# Substitutions in a minibinder against an HTH asnC-type domain-containing protein

Target, an HTH asnC-type domain-containing protein (possibly a single domain of it): MISLQDEKLIALLRNNARESISELARKLDISRTTVQNRIAKLEQNGVIKGYRVEFAEQYIDDLVSAHVAIKVKQKLTAKANLALQQLPNVSALYAISGEYDLIAIVEAQSLEQLSHLLDEIGNLEGIERTNSSVILETKFKR

Starting binder: EPFRLTKEELREMAAALEDLGYEDVQAHYIHDKEEGLRYWGFSRADGAPEDAEAFAARFPEVDPRLLPYLGPHYLVVEPRRR

Predicted starting complex, target first:
């Protein structure tokens, strides 16, 4: 159950998660200790699951992305899925139908870094073959 | 440095193939562990099938072991790593 004061704190953090405890306390007209305790409670009870960095569009646009079609050896699918989940540059993994078994979404800071990452994926136990389609240009996104 | 590619260079290679009349060119990285093959290549989504000999004659620099991966695709291969 979220109080009105908790909703105000959440709104301030949504606008600027790096705002100081002192400024939050001033804006909410409560003590610093109260602010700290409320943030801790929101984190403990899972209302705040974590914090993320929002990047500039130019930084994101400079990334190289690929859709990686993956063929997995029979009976090794679970091992391959687990290994792929451990790779931080793999942002999504889908099971598909057709010639390939999986599609992974991969992002890297450069084509050179992407090539190394794609080789790392292809060398994982259980992965038989990959075919990676590099995104050359985003035509549109909805 | 002979096999460093940038995103811009990859686009330029795709555009050059489109200027030669190939449509819907896509860039691919292929890794086939059983064949021990790793390469960058280009394909087209609307490609008509070509026989392997006719294709190889147009691209004599292509390693013949790569022909089974080409289908209706055209391949541009980075220089080998040492």
């Amino acid at each position: 159950m979220i109080s009105l004061q908790d909703e105000k704190l959440i709104a301030l953090l949504r606008n600027n998660a790096r705002e100081s405890i002192s400024e939050l306390a001033r804006k909410l007209d409560i003590s610093r200790t109260t602010v700290q305790n409320r943030i801790a409670k929101l984190e403990q009870n899972g209302v705040i699951k974590g914090y993320r960095v929002e990047f500039a569009e130019q930084y994101i646009d400079d990334l190289v992305s690929a859709h990686v079609a993956i063929k997995v050896k029979q009976k090794l699918t679970a091992k391959a899925n687990l290994a792929l989940q451990q790779l931080p540059n793999v942002s999504a993994l889908y099971a598909i139908s057709g010639e390939y078994d999986l599609i992974a979404i991969v992002e890297a800071q450069s084509l050179e870094q992407l090539s190394h990452l794609l080789d790392e994926i292809g060398n994982l136990e259980g992965i038989e073959r990959t075919n990676s389609s590099v995104i050359l240009e985003t035509k549109f996104k909805r | 440095e002979p096999f460093r590619l940038t995103k811009e260079e990859l686009r330029e290679m795709a555009a050059a193939l489109e200027d030669l009349g190939y449509e819907d060119v896509q860039a691919h990285y292929i890794h086939d562990k059983e064949e021990g093959l790793r390469y960058w290549g280009f394909s087209r989504a609307d490609g008509a099938p070509e026989d392997a000999e006719a294709f190889a004659a147009r691209f004599p620099e292509v390693d013949p072991r790569l022909l089974p991966y080409l289908g209706p695709h055209y391949l541009v291969v980075e220089p080998r790593r040492r």

All structures and binding effects described here come from computation, and none has been measured in a laboratory.

1. E34A removes an acidic side chain from a loop of the starting binder, which has no reliable placement on the target. The variant is predicted to keep about the same affinity. Its placement is also uncertain, leaving no contacts to interpret, and the starting design remains the running best.

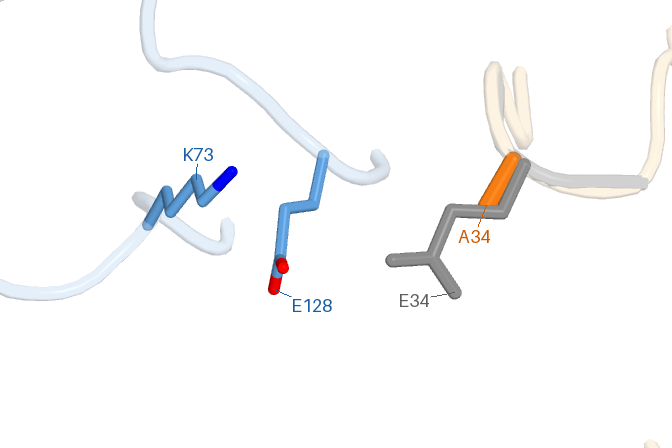
E34A near target K73 and E128, with the old side chain in gray, the new one in orange and target residues in blue. Dashes in these pictures mark polar contacts in a single prediction; the text goes by what most predictions agree on, which may be fewer bonds.

2. L70E puts a negative charge in place of a loop leucine with no established contacts. The variant shows far better predicted binding and becomes the running best. The binder now settles into a defined position, with its E70 lying against target Y100 and R129, hydrogen bonding to the first and forming a salt bridge with the second. These polar links probably anchor the loop, despite the like charge of target E99 nearby.

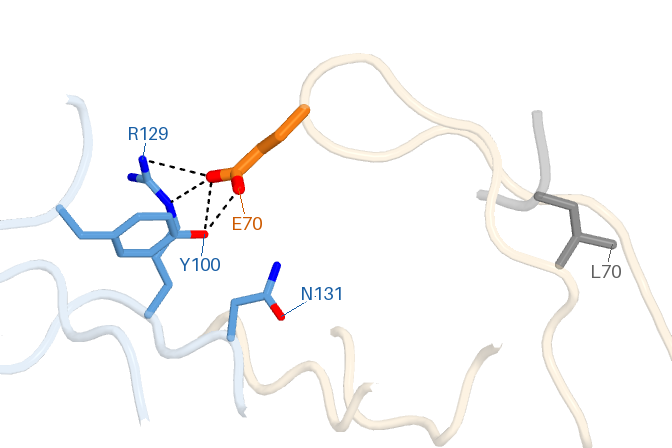
L70E with target Y100, R129 and N131, the old binder superimposed on the new pose.

3. Y29M and E70N come together. Binder Y29, in the first strand, rests against target S115, L118 and D119 and hydrogen bonds to D119, while binder E70 holds target Y100 and R129. Relative to the running best, the pair sharply lowers predicted affinity. M29 keeps the backbone pairing with target S132 but gives up D119, and N70 finds no lasting partner. Binder R4 and H31 also lose polar contacts. Either substitution could account for the drop.

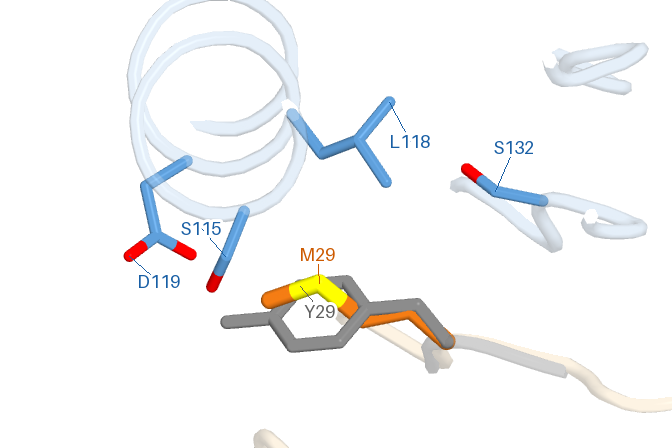
Y29M with target S115, L118, D119 and S132.

4. E70W exchanges the glutamate that engages target Y100 and R129 for a bulky aromatic residue. The predicted change in binding is a large decrease. The binder can no longer be placed reliably, plausibly because tryptophan, like the original leucine, offers the target arginine no opposite charge.

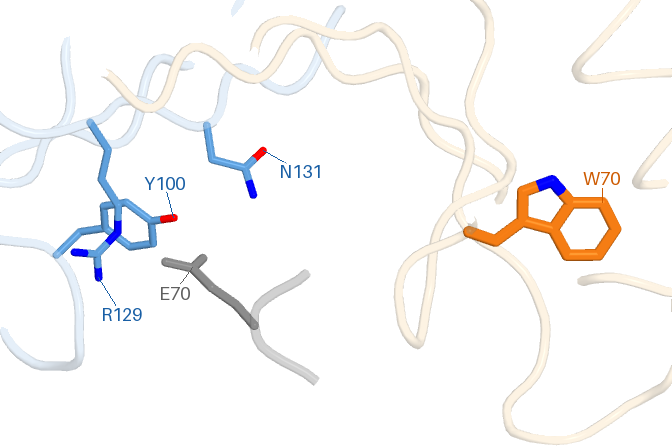
E70W with target Y100, R129 and N131, the variant superimposed on the earlier design's pose.

5. K33R alters a loop lysine that touches target N123 and hydrogen bonds to the target backbone at G122, L124, I127 and E128. The substitution appears inconsequential for predicted binding and is not carried forward. Arginine bonds to the backbone of target N123 and L124, suggesting that either long, positive side chain can serve here.

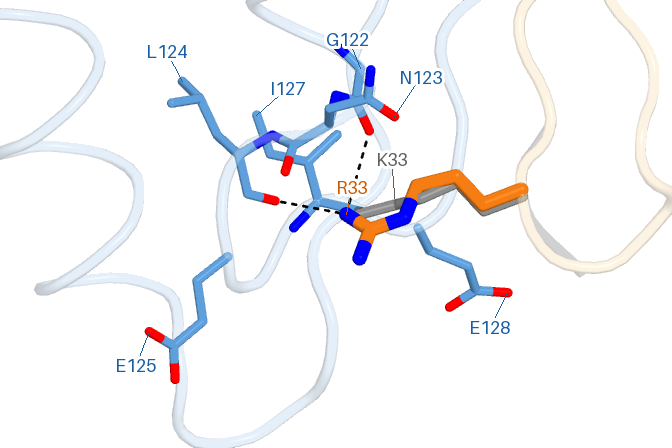
K33R with target G122, N123, L124, E125, I127 and E128.

6. E9S shortens a residue in the binder's first helix that has no persistent contact with the target. The variant gains predicted affinity and becomes the running best. Serine does not engage the target either. Elsewhere, binder W40 gains a hydrogen bond to target S115, and binder L10 loses contact with target V134. The effect may be indirect, as the contacts do not clearly explain it.

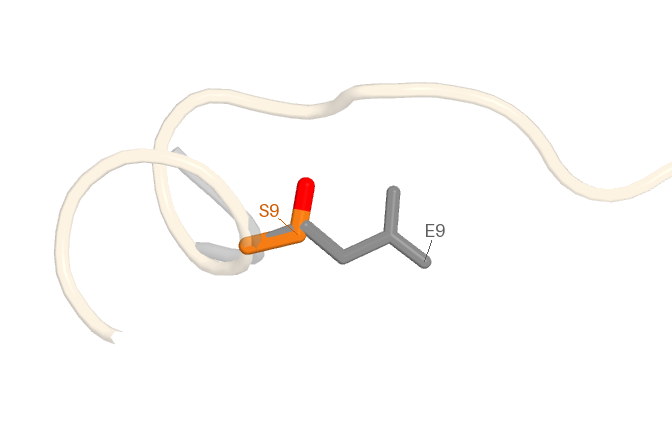
E9S, with no target residue close enough to draw.

7. E70D shortens the acid bound to target Y100 and R129 by one carbon. The variant shows essentially unchanged binding in the prediction, so the running best keeps glutamate. Aspartate retains the hydrogen bond and salt bridge, though it sits near negatively charged target E99. Charge seems to matter more here than length.

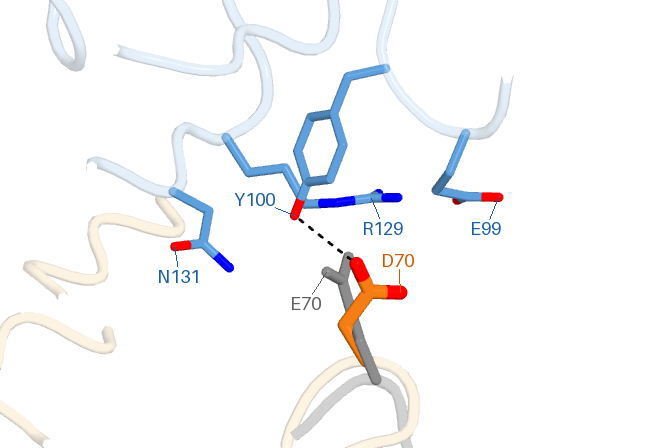
E70D with target E99, Y100, R129 and N131.

8. H28S replaces a first-strand histidine that hydrogen bonds to target N131. Computed affinity stays about level with the running best, which is retained. Serine only grazes target N131, S132 and S133, so the histidine's bond is probably dispensable.

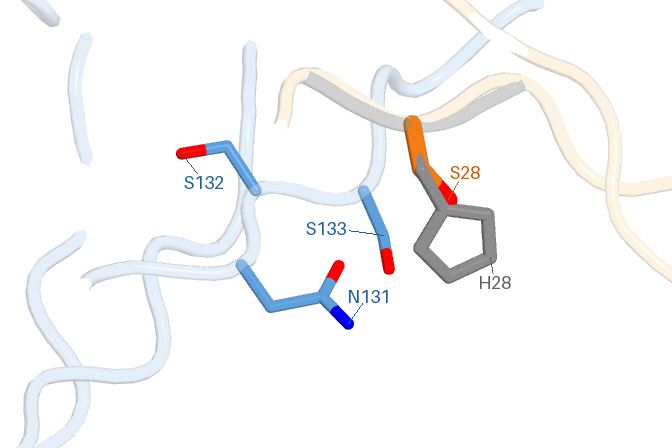
H28S with target N131, S132 and S133.

9. R4Y and Y69V change two loop residues: R4 forms a salt bridge with target E112, and Y69 brushes target Y100 and R129. The predicted result is a decrease in binding. Neither new residue stays in contact with the target, and binder W40 and E70 lose their hydrogen bonds to target S115 and Y100. New packing by binder F3 on target L111, E112 and S115 apparently fails to compensate. The two substitutions' effects cannot be separated.

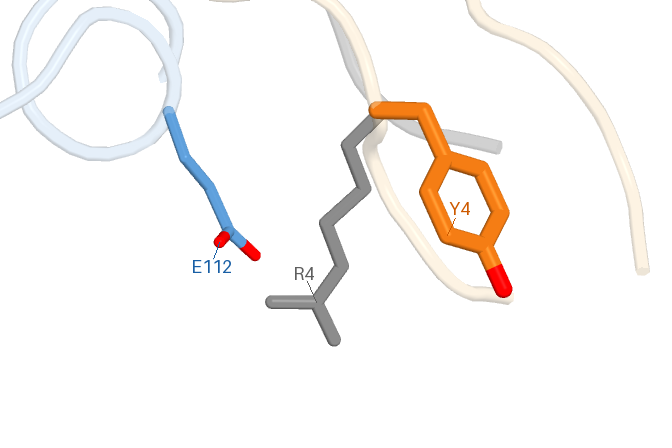
R4Y with target E112.

10. T6M changes a loop residue at the edge of target L111, while Y29Q replaces the ring lying against target L118 and D119. Together they appear detrimental to predicted binding. M6 remains peripheral, and Q29 still touches target L118 and hydrogen bonds to D119, though without packing against it. Binder L10 and W40 gain packing, but binder R4 loses target E112 and binder K7 loses target L63 and V64. The missing ring may matter, although T6M could also contribute.

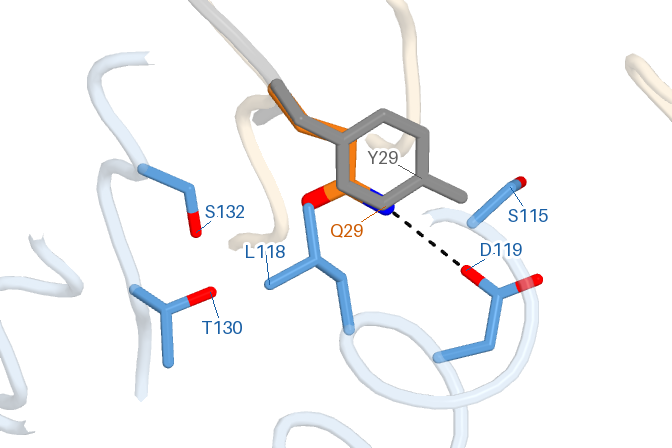
Y29Q with target S115, L118, D119, T130 and S132.

11. L5F enlarges a loop leucine that lightly touches target L111. The variant suffers a large loss of predicted affinity. Phenylalanine only skims target L111 and E112, while binder H31, W40 and E70 lose hydrogen bonds to target N123, S115 and Y100, respectively. Such scattered losses suggest that the ring shifts how the binder sits.

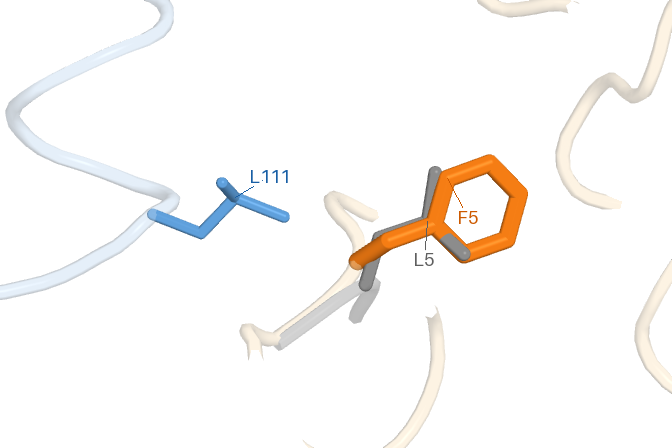
L5F with target L111.

12. L5K and W40E introduce charges at two hydrophobic positions. Binder L5 borders target L111, and binder W40, in the second strand, covers target L111 and V134 and hydrogen bonds to S115. The variant shows far poorer predicted binding. No dependable placement remains. Charge probably suits this greasy patch badly, though neither substitution is tested alone.

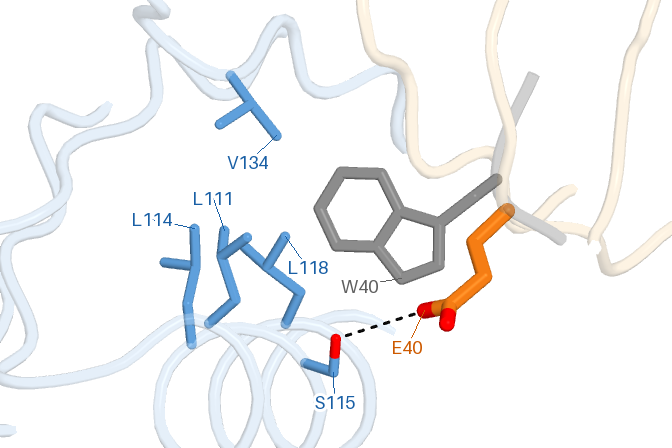
W40E with target L111, L114, S115, L118 and V134.

13. Y74F removes the hydroxyl from a fourth-strand tyrosine that hydrogen bonds to target N131. Against the running best, it lowers computed affinity. Phenylalanine makes no stable contact, and binder E70 picks up a bond to target N131 while losing its salt bridge with target R129. The hydroxyl may help organize this polar cluster.

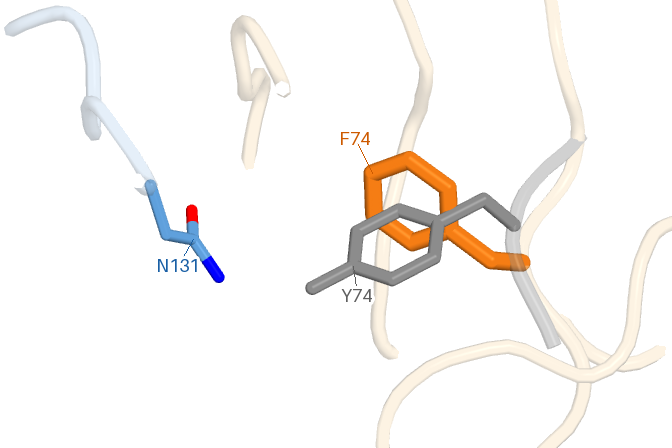
Y74F with target N131.

14. W40Y and E70D alter the tryptophan on target L111, S115 and V134 and the glutamate on target Y100 and R129. The predicted change in binding is negligible, and the running best stands. Y40 preserves the tryptophan's contacts and adds a hydrogen bond to the backbone of target L111. D70 keeps the salt bridge but not the bond to target Y100. Both seem to conserve the chemistry that matters.

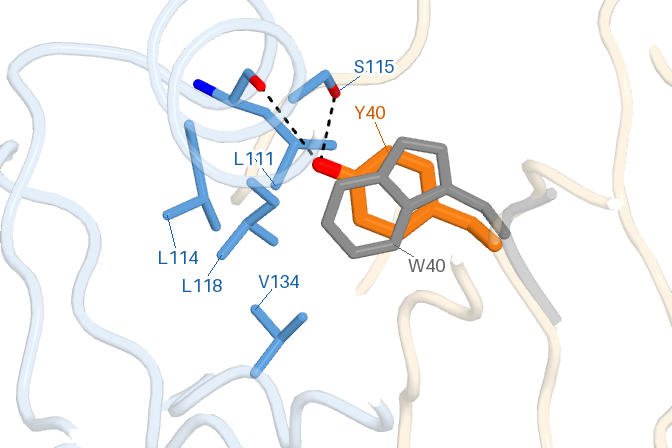
W40Y with target L111, L114, S115, L118 and V134.

15. K33R and E50F change the lysine that bonds to the target backbone at G122, L124, I127 and E128, along with a loop glutamate that has no regular target partner. The pair appears beneficial to predicted binding, and both join the running best. R33 bonds to the backbone of target N123, L124 and E128, while F50 makes no sustained contact. Binder Y29 and W40 now pack against target S115, though W40 loses its hydrogen bond there. K33R alone is neutral on an earlier design, so E50F or the combination may be responsible, but the contacts do not show how.

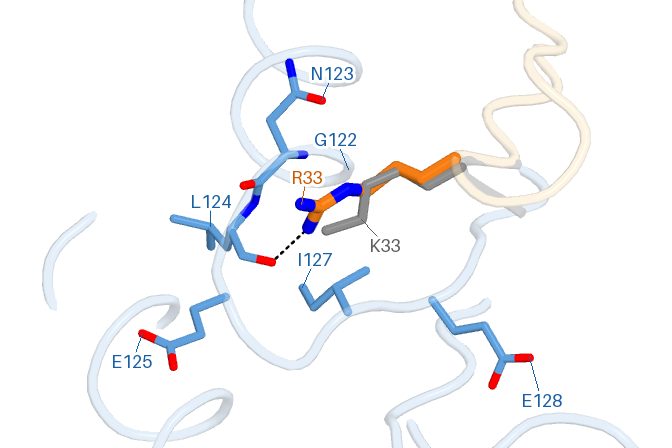
K33R with target G122, N123, L124, E125, I127 and E128.

16. E70L restores the original leucine in place of the glutamate linked to target Y100 and R129. The variant is predicted to lose a great deal of affinity. Leucine does not hold on to the target, and binder Y74 loses its bond to target N131. This strengthens the inference that binder position 70 needs an acid.

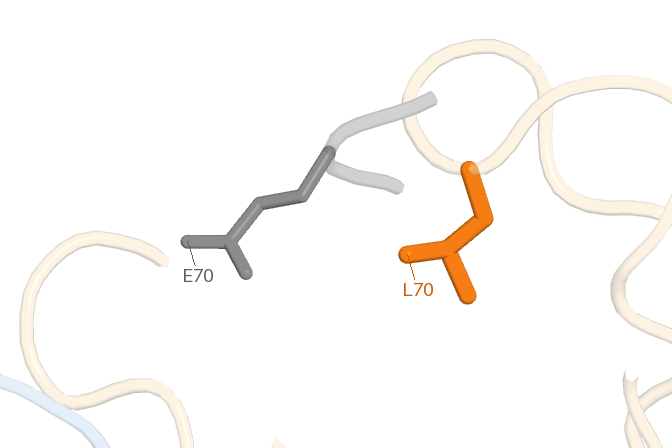
E70L, the old binder superimposed on the new pose, with no target residue close enough to draw.

17. Y29N puts a small amide in place of the tyrosine spanning target S115, L118 and D119. The variant shows much poorer modelled binding. Asparagine keeps target L118 and the backbone bond to S132 but loses S115 and D119, and nearby binder H31 loses its bonds to target D119 and N123. Tyrosine's breadth and hydroxyl probably both help it fit this target helix, a combination that methionine and glutamine also lack.

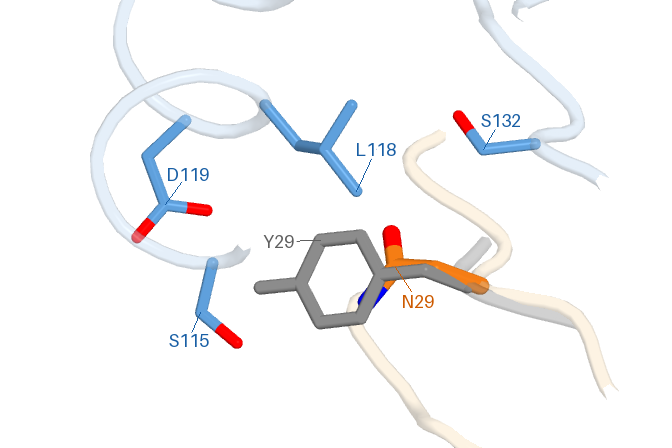
Y29N with target S115, L118, D119 and S132.

18. A14F adds a large ring to the first helix where alanine just reaches target L136. Compared with the running best, it greatly lowers predicted affinity. Phenylalanine does pack against target L136, but binder L10 and A27 lose their contacts with that residue, and binder K7 loses its bond to the backbone of target L63. The ring likely crowds out its neighbors.

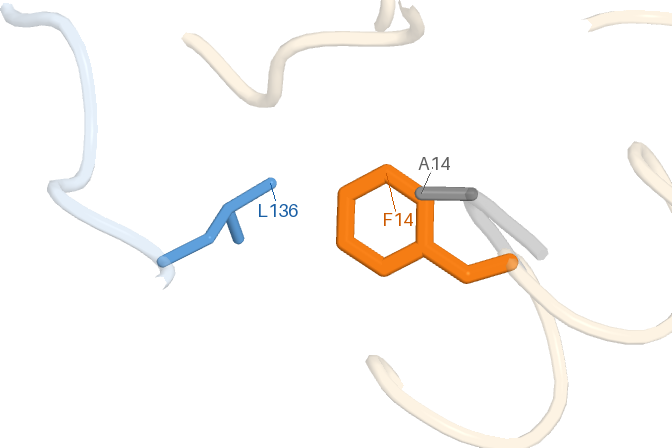
A14F with target L136.

19. L10W enlarges a first-helix leucine nestled against target L111 and L136. The computed effect is a large decrease in binding. Tryptophan touches the same two residues and binder W40 regains its bond to target S115, but binder Y29 and R33 lose packing on target S115 and G122, respectively. Excess bulk may nudge the interface out of position, though these modest changes do not fully explain the drop.

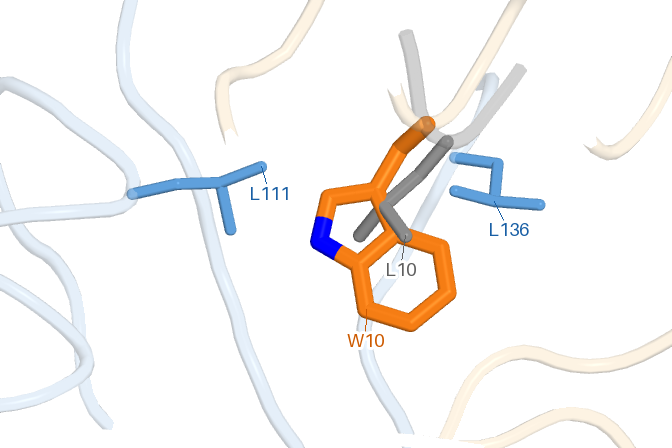
L10W with target L111 and L136.

The best design overall carries E9S, K33R, E50F and L70E. It has a confidently modelled interface and is predicted to bind far better than the starting binder.

Final binder: EPFRLTKESLREMAAALEDLGYEDVQAHYIHDREEGLRYWGFSRADGAPFDAEAFAARFPEVDPRLLPYEGPHYLVVEPRRR

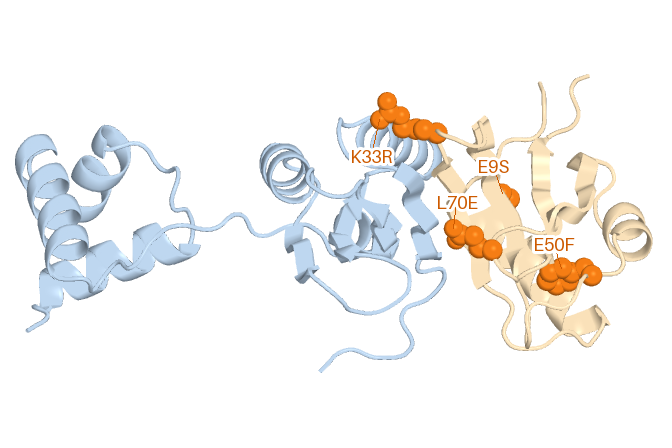
The final complex, with the target in pale blue, the binder in pale orange and side chains that differ from the start as orange spheres.

The predictions favor a binder that pairs its backbone with a target strand: binder A27, Y29, H31 and R33 bond to target V134, S132, T130 and E128, respectively. The clearest side-chain preference is for an acid at binder position 70, either glutamate or aspartate, facing target R129. Beside it, binder Y74 is favored for the hydroxyl it offers target N131.

Along the target helix, the predictions favor tyrosine at binder position 29, against target S115, L118 and D119. Binder H31 and R38 also engage target D119, though neither is varied. An aromatic residue with a hydrogen-bonding group, tryptophan or tyrosine, suits binder position 40 over target L111 and V134. Binder position 33 accepts lysine or arginine, and position 28 tolerates serine.

The predictions disfavor uncharged residues at binder position 70, loss of the ring at 29, and charges introduced together at 5 and 40. They also favor keeping binder L5, L10 and A14 at their present size, since a large aromatic residue at any of these positions near target L111 and L136 sharply reduces predicted binding.